The target is the transcriptional repressor SdpR from Actinomycetes: MHALDVLGDPVRRRTLELLAEGERSSGEVSSVIRAEFGISQPAVSQHLRVLREAGFASVRAEGTRRLYAVEAAPLREVDRWLDRFRGFWEQRLDALGTELARGKRQRRLDQGRGGDSQKPTEKPKNGTDTS

The starting binder is a nanobody (VHH): QVQLVESGGGSVQAGGSLRLSCAASGYTSGILVYGWFRQAPGKEREGVAALDTDTKLAYYADSVKGRFTVSLDNAKNTVYLQMNSLKPEDTALYYCAAANYLPDDLLDPDEYSYWGQGTQVTVSA

Predicted structure:
């Protein structure tokens, strides 16, 4: 099963979020997932099996309990796939920053040419989010 | 529906060995965990061993660890409990159990849905 197919299921995404907070038993996962999604205990178990088989989760024995942990490797592969696109919207964010700067200049030019000088000038907190 | 039938019980001297079998039939492809439990007279049923059919991890009660081994023959749908170095305190009615979900505690009898009738194991001093 492809990594994106595994992550396409909201129950499996939520399960991985729980496991990211720390190791959990099957009962601890089942308790939360059943409460949030209203699915059966066997259905939760099947999602856990899919996650383990796909490498998103590992299982270890602790005494008589099964403990699940999130595995980073398939998540890194998804992140690596996303890298192919990050430059795309990083360039668009830079372009948006340029358009915002142009729009601010255009508003200033329009205000300097406009005849309505009676409106109070309020200094909006715009244009600069970080240094 | 899953049916479980145990066999292989009997009497043995302390230090001896027995192998219990549990034949599973019906919808066995839905079984995720098999467990072995035992109940001595006047005591509560307690977990002995369990086998996760997906991971193949085995789980044991501390009292039997190192002496008992659980295994599965998928072709025969049969779970085994090999009991070595038997002690009089191992005397009990032994049950096979199965669950169609993943228990939190694999040795908790309340987490198992299907049960066999039990087979008696008696260990004399």
């Amino acid at each position: 099963m492809h990594a994106l197919d595994v992550l396409g299921d909201p129950v499996r995404r939520r399960t991985l979020e729980l496991l990211a907070e720390g190791e959990r038993s099957s009962g601890e996962v089942s308790s939360v997932i059943r409460a949030e999604f209203g699915i059966s205990q066997p259905a939760v178990s099947q999602h856990l099996r899919v996650l383990r088989e796909a490498g998103f989760a590992s299982v270890r024995a602790e005494g008589t309990r099964r403990l699940y942990a999130v595995e980073a490797a398939p998540l890194r592969e998804v992140d690596r796939w996303l890298d192919r696109f990050r430059g795309f919207w990083e360039q668009r964010l830079d372009a948006l920053g340029t358009e915002l700067a142009r729009g601010k200049r255009q508003r200033r030019l329009d205000q300097g040419r406009g005849g309505d000088s009676q409106k109070p000038t309020e200094k909006p907190k715009n244009g600069t989010d970080t240094s | 529906q899953v049916q479980l039938v145990e066999s292989g019980g009997g009497s043995v001297q302390a230090g001896g060995s027995l192998r219990l079998s549990c034949a599973a039939s019906g919808y066995t492809s839905g079984i995720l965990v098999y467990g072995w439990f035992r109940q001595a007279p006047g005591k509560e049923r307690e977990g002995v061993a369990a086998l996760d059919t997906d991971t193949k991890l085995a789980y044991y009660a501390d009292s039997v660890k190192g002496r008992f081994t659980v295994s599965l023959d998928n072709a025969k749908n049969t779970v085994y409990l090999q009991m070595n170095s038997l002690k009089p305190e191992d005397t009990a009615l032994y049950y096979c159990a199965a669950a169609n979900y993943l228990p939190d505690d694999l040795l908790d009898p309340d987490e198992y849905s299907y049960w066999g009738q039990g087979t008696q194991v008696t260990v004399s001093a």

Numbering runs sequentially along each chain, not by an antibody scheme. The site is rich in arginine. It includes helical stretches around the target's Ser26 and from Gln41 to Glu53, plus the strands and connecting loop from Val59 to Tyr68. The binder's CDR2 lies against target Arg49, Arg52 and the strands, while CDR3 reaches target Ser25 to Gly27, Gln41 to Leu48 and Thr64 to Arg66. Every structure and every change in binding described here is computed, not measured. Each round mutates the best design so far, which I call the template.

In round 1, glutamate in place of Asp52 with isoleucine in place of Asp105 is likely a major setback. In the template, Asp52 forms a salt bridge with target Arg66, and Asp105 hydrogen bonds to target Thr64. Glutamate keeps the charge but reaches farther, and isoleucine has no polar group to offer. The variant cannot be placed reliably, so either mutation could be responsible. The starting design remains the template.

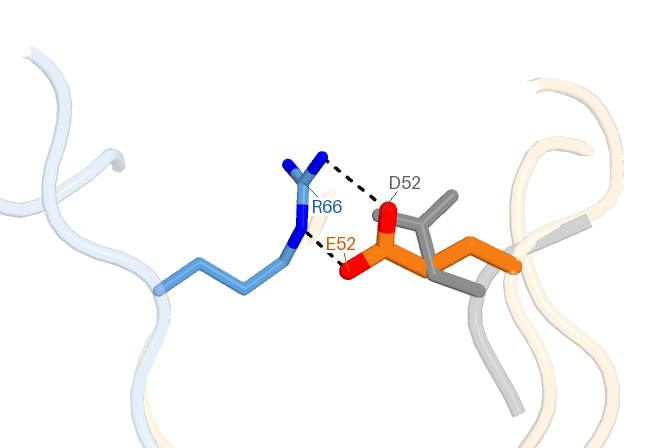
Glutamate in place of Asp52 beside target Arg66, with the old side chain gray, the new one orange and the target blue. The close-ups each come from a single predicted structure, whose polar contacts are dashed; the text follows the consensus of the predictions, so the two can differ.

Round 2 puts tyrosine in place of Leu102 and valine in place of Pro103. With the template as the baseline, this sharply raises predicted affinity, and both mutations carry forward. Tyr102 keeps the leucine's backbone hydrogen bond to target Ser45 and still rests against Ser45 and Arg66, while binder Leu106 gains contact with target Arg65. Both mutated positions lose their backbone hydrogen bonds to target Ser26, however. An aromatic ring may suit the neighboring arginine, but the contacts do not explain so large a gain.

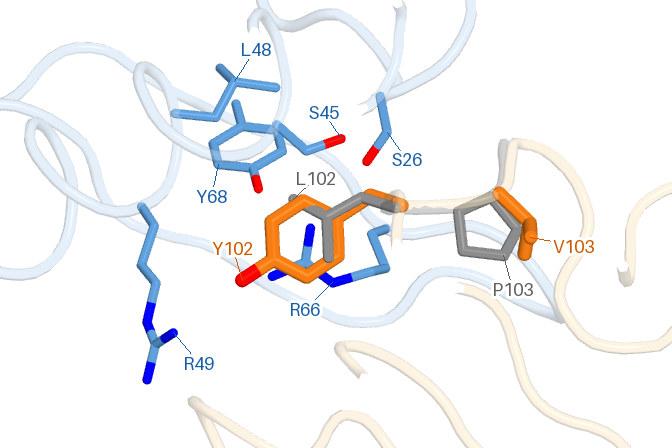
Tyrosine in place of Leu102 and valine in place of Pro103, among target Ser26, Ser45, Leu48 and Arg66.

Round 3 brings arginine in place of Tyr101, proline in place of Val103 and methionine in place of Leu106. What happens to modelled binding is that it goes up, making this the template. Arg101 lies against target Gln41 and Pro42 as the tyrosine did, and adds a hydrogen bond to Gln41. Met106 keeps the backbone pairing with target Thr64 and shifts some packing from Arg65 to Thr64, while Pro103 only grazes the target. The credit cannot be divided among them.

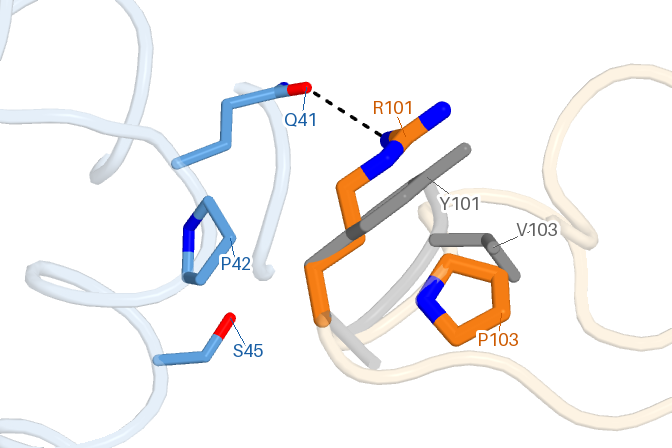
Arginine in place of Tyr101 and proline in place of Val103, with target Gln41, Pro42 and Ser45.

In round 4, serine in place of Leu32 with asparagine in place of Tyr59 is predicted to be a large setback. The Tyr59 ring covers target Ala61, Thr64 and Arg66, whereas asparagine keeps only Thr64 and hydrogen bonds to the Gly63 backbone. Ser32 trades packing against target Ser45 for a hydrogen bond to Arg49. The new polar contacts apparently do not repay the lost packing, and the pair is dropped.

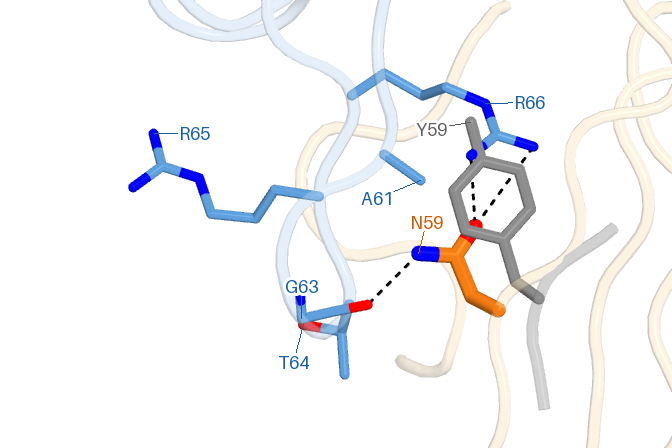
Asparagine in place of Tyr59, near target Ala61, Gly63, Thr64 and Arg66.

Round 5 tries tyrosine in place of Arg101 and aspartate in place of Tyr102. Against the template, this greatly lowers computed affinity. Position 101 loses its hydrogen bond to target Gln41. Asp102 gains a salt bridge with target Arg66 and a hydrogen bond to Tyr68, but gives up the ring's packing against Arg49 and Arg66. Stripping water from a carboxylate here may cost more than those bonds return.

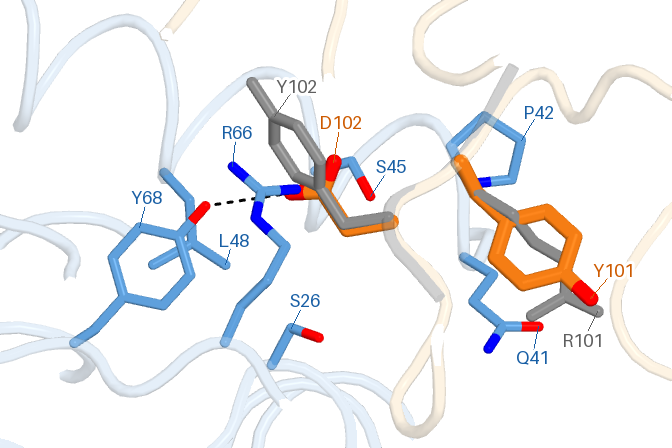
Aspartate in place of Tyr102 and tyrosine in place of Arg101, with target Gln41, Ser45, Arg66 and Tyr68.

With glycine in place of Asp52 and asparagine in place of Asp54 in round 6, predicted binding goes down steeply. In the template, these aspartates form salt bridges with target Arg66 and Arg52, respectively. No trustworthy pose emerges for the variant, but removing negative charge opposite those arginines is a plausible cause.

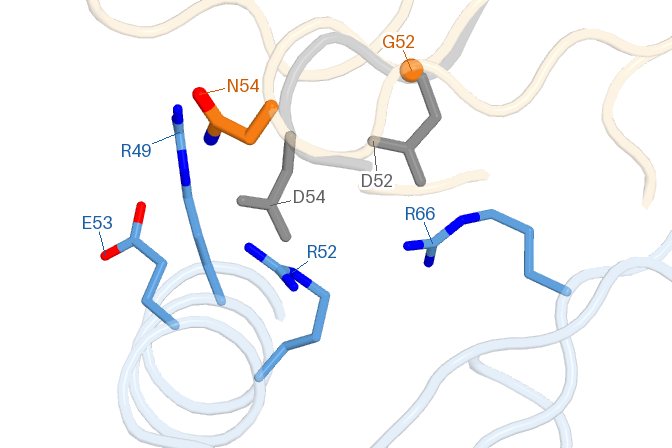
Asparagine in place of Asp54 and glycine in place of Asp52, laid onto the earlier design's pose beside target Arg49, Arg52, Glu53 and Arg66.

In round 7, tyrosine in place of Arg101 with aspartate in place of Met106 is a likely improvement in the model, and becomes the template. Asp106 retains the backbone pairing with target Thr64 and replaces methionine's packing with a salt bridge to Arg66. Nearby, binder Pro103 gains a backbone hydrogen bond to that arginine, and binder Leu57 and Tyr59 pick up target Ala61 and Arg65. Since Tyr101 gives up the hydrogen bond to target Gln41, the aspartate is the more tempting explanation, though it is not tested alone.

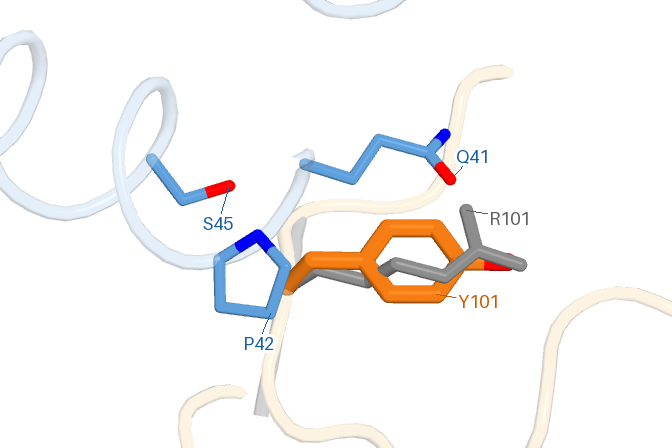
Tyrosine in place of Arg101, beside target Gln41, Pro42 and Ser45.

Round 8 combines methionine in place of Leu57, histidine in place of Tyr101 and valine in place of Asp105. Relative to the template, this lowers expected affinity. Met57 covers target Val59 to Ala61 just as leucine does. The smaller His101 ring loses target Pro42, and Val105 touches target Thr64 without hydrogen bonding to it. Either loss could account for the decline.

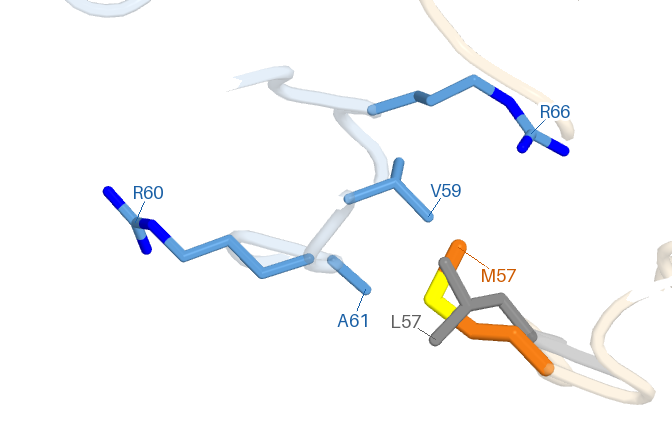
Methionine in place of Leu57, with target Val59, Arg60, Ala61 and Arg66.

Round 9 has phenylalanine in place of Tyr101 and isoleucine in place of Asp105, and what happens to computed binding is that it goes down. Phenylalanine preserves the packing against target Gln41 and Pro42, while isoleucine loses the hydrogen bond to target Thr64 and scarcely reaches it. That casts suspicion on position 105, where a hydrophobic residue also accompanies the declines in rounds 1 and 8.

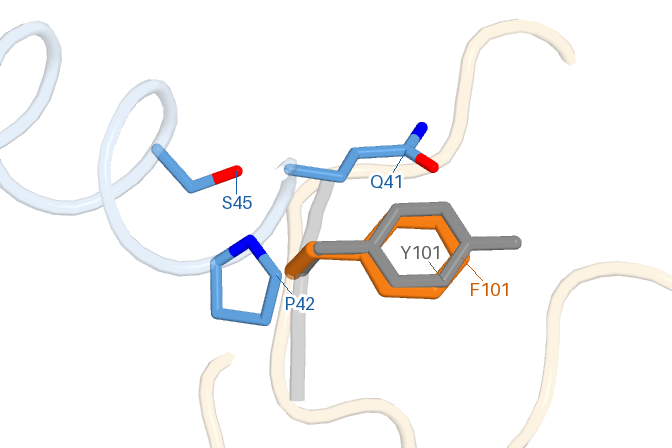
Phenylalanine in place of Tyr101, next to target Gln41, Pro42 and Ser45.

In round 10, glycine in place of Val33 with serine in place of Asp104 is expected to be a severe setback. Asp104 hydrogen bonds to target Ser25 and the backbone of Gly27, at the start of a helix, where exposed amide groups typically welcome a carboxylate. Serine makes no lasting contact there. Val33 only brushes target Arg66, but glycine loses even that and could also loosen CDR1.

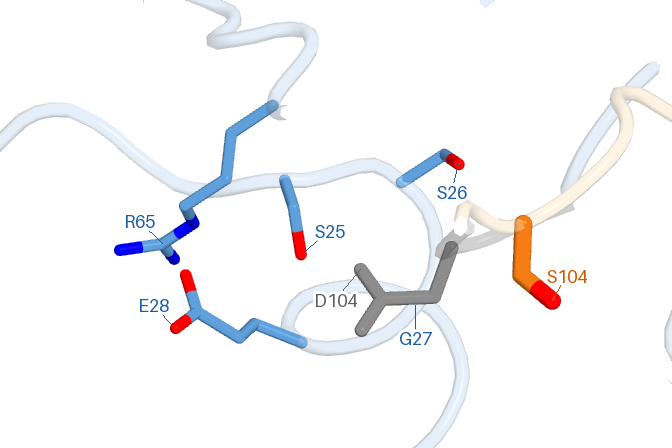
Serine in place of Asp104, by target Ser25, Ser26, Gly27, Glu28 and Arg65.

Round 11 puts tyrosine in place of Leu32, arginine in place of Pro103 and asparagine in place of Asp104. With the template as the baseline, this strongly lowers predicted affinity. Tyr32 actually gains packing against target Ser45 and Arg49 and a hydrogen bond to Gln46. But Asn104 loses the bond to the target's Gly27 backbone, and Arg103 loses proline's backbone bond to target Arg66. Making the loop more positive probably also suits this basic surface poorly.

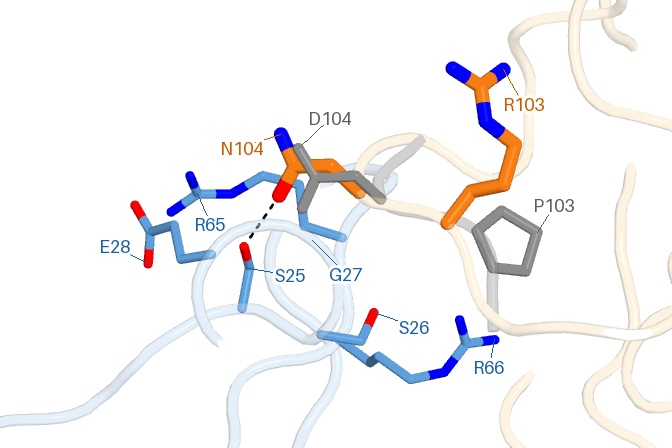
Asparagine in place of Asp104 and arginine in place of Pro103, with target Ser25, Ser26, Gly27, Arg65 and Arg66.

With arginine in place of Tyr59 and aspartate in place of Tyr101 in round 12, modelled binding goes far down. The template's rings rest against target Ala61, Thr64 and Arg65, and against Gln41 and Pro42, respectively. The variant's pose is too uncertain to read, though lost packing and repulsion between binder Arg59 and the target's arginines are reasonable guesses.

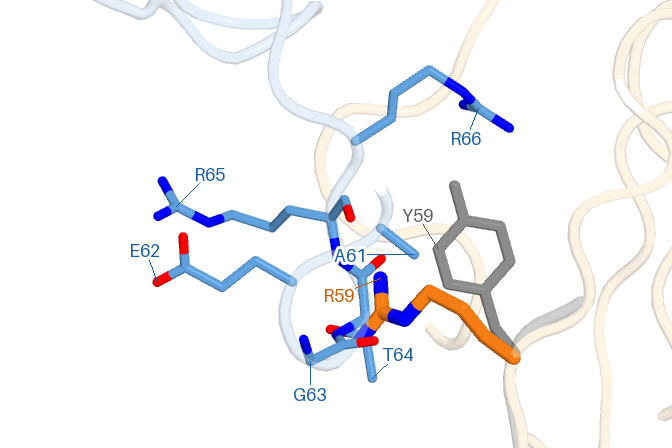
Arginine in place of Tyr59, superimposed on the earlier design's pose along target Ala61 to Arg66.

In round 13, aspartate in place of both Asn100 and Tyr102 is predicted to be a big setback. Position 100 only skims target Pro42 either way. Asp102 again pairs with target Arg66 and hydrogen bonds to Tyr68, but loses the packing against Ser45 and Leu48. Together with round 5, this suggests that bulk matters more than charge pairing at 102.

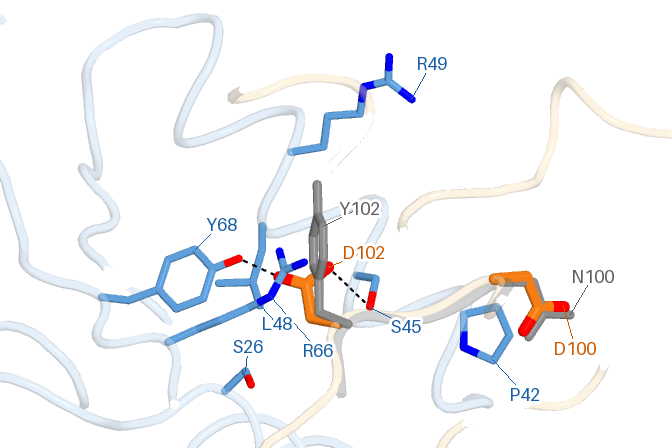
Aspartate in place of Tyr102 and Asn100, among target Pro42, Ser45, Leu48, Arg66 and Tyr68.

Round 14 tries phenylalanine in place of Leu57, leucine in place of Tyr101 and serine in place of Asp104. Compared with the template, this lowers computed affinity by a wide margin. There is no dependable pose to inspect. Losing Asp104's hold on target Ser25 and Gly27 would fit round 10, but altered packing against the target's Val59 strand or Pro42 could contribute.

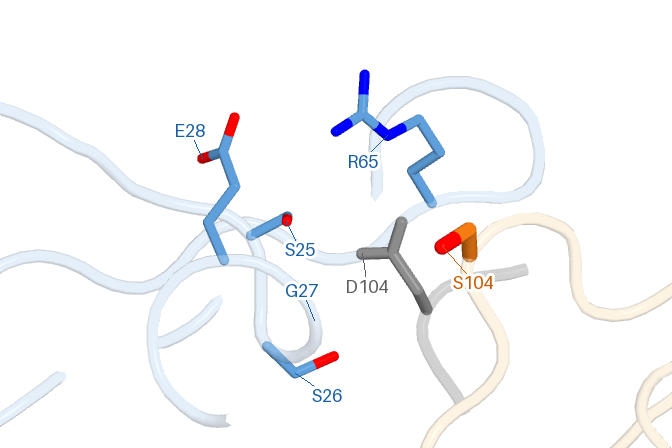
Serine in place of Asp104, shown with target Ser25 to Glu28 and Arg65.

Round 15 brings threonine in place of Leu32 and asparagine in place of Asp106, and predicted binding goes down. Thr32 loses contacts that are faint to begin with. Asn106 keeps the backbone pairing with target Thr64 and adds a side-chain bond to that backbone, but loses the Arg66 salt bridge. Binder Asp54 takes up that arginine, while binder Pro103 loses its backbone bonds to the target. Asparagine is so close to aspartate in shape that the result hints at a role for charge at 106.

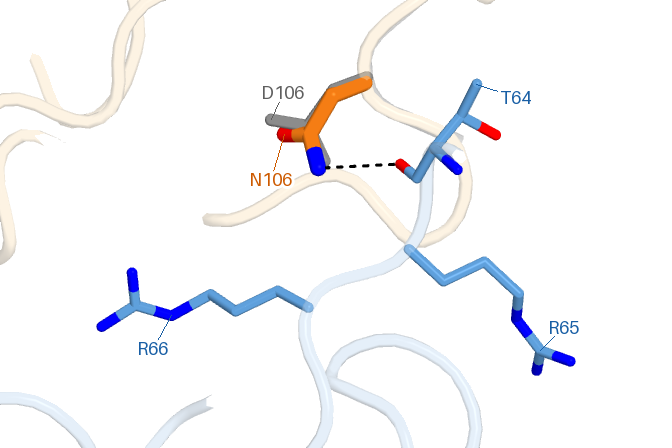
Asparagine in place of Asp106, beside target Thr64, Arg65 and Arg66.

In round 16, the combination of proline in place of Leu32, threonine in place of Asp52 and phenylalanine in place of Tyr101 is likely a heavy setback for modelled binding. Thr52 offers target Arg66 a hydrogen bond instead of a salt bridge. Pro32 has no stable contact and may distort CDR1, while Phe101 keeps the tyrosine's packing partners. The template is unchanged.

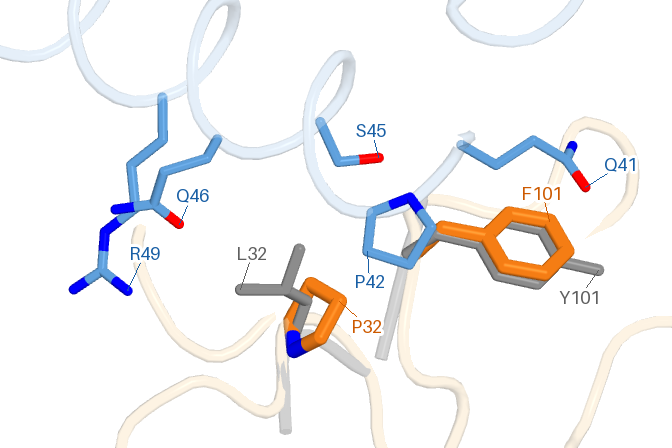
Phenylalanine in place of Tyr101 and proline in place of Leu32, with target Gln41, Pro42, Ser45, Gln46 and Arg49.

The best design overall is the template from round 7: QVQLVESGGGSVQAGGSLRLSCAASGYTSGILVYGWFRQAPGKEREGVAALDTDTKLAYYADSVKGRFTVSLDNAKNTVYLQMNSLKPEDTALYYCAAANYYPDDDLDPDEYSYWGQGTQVTVSA

It differs from the start only by tyrosine in place of Leu102 and aspartate in place of Leu106. It is predicted to bind far better, and its interface is modelled with confidence.

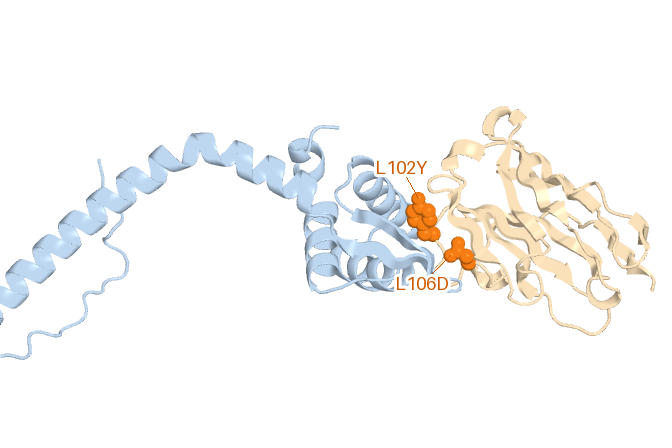
The whole final complex, with the target pale blue, the binder pale orange and the side chains that differ from the start as orange spheres.

The predictions favor a binder that brings well-placed acids to this basic site. Binder Asp52 and Asp106 share target Arg66, Asp54 meets target Arg49 and Arg52, Asp104 holds the target's helix start at Ser25 and Gly27, and Asp105 hydrogen bonds to target Thr64. Among these acids, they favor large neutral side chains: Tyr102 against target Ser45, Leu48 and Arg66, and Leu57 and Tyr59 along the target's strands. Both tyrosine and arginine at 101 appear in improved designs, each covering target Gln41 and Pro42.

Because the mutations come in groups, the lessons for single positions are inferences. Still, the predictions argue against replacing Asp52 or Asp104, making 105 hydrophobic, or removing the ring at 59. They also argue against adding acid wherever an arginine is in reach: aspartate at either 102 or 106 pairs with target Arg66, yet only at 106 is it part of a better design.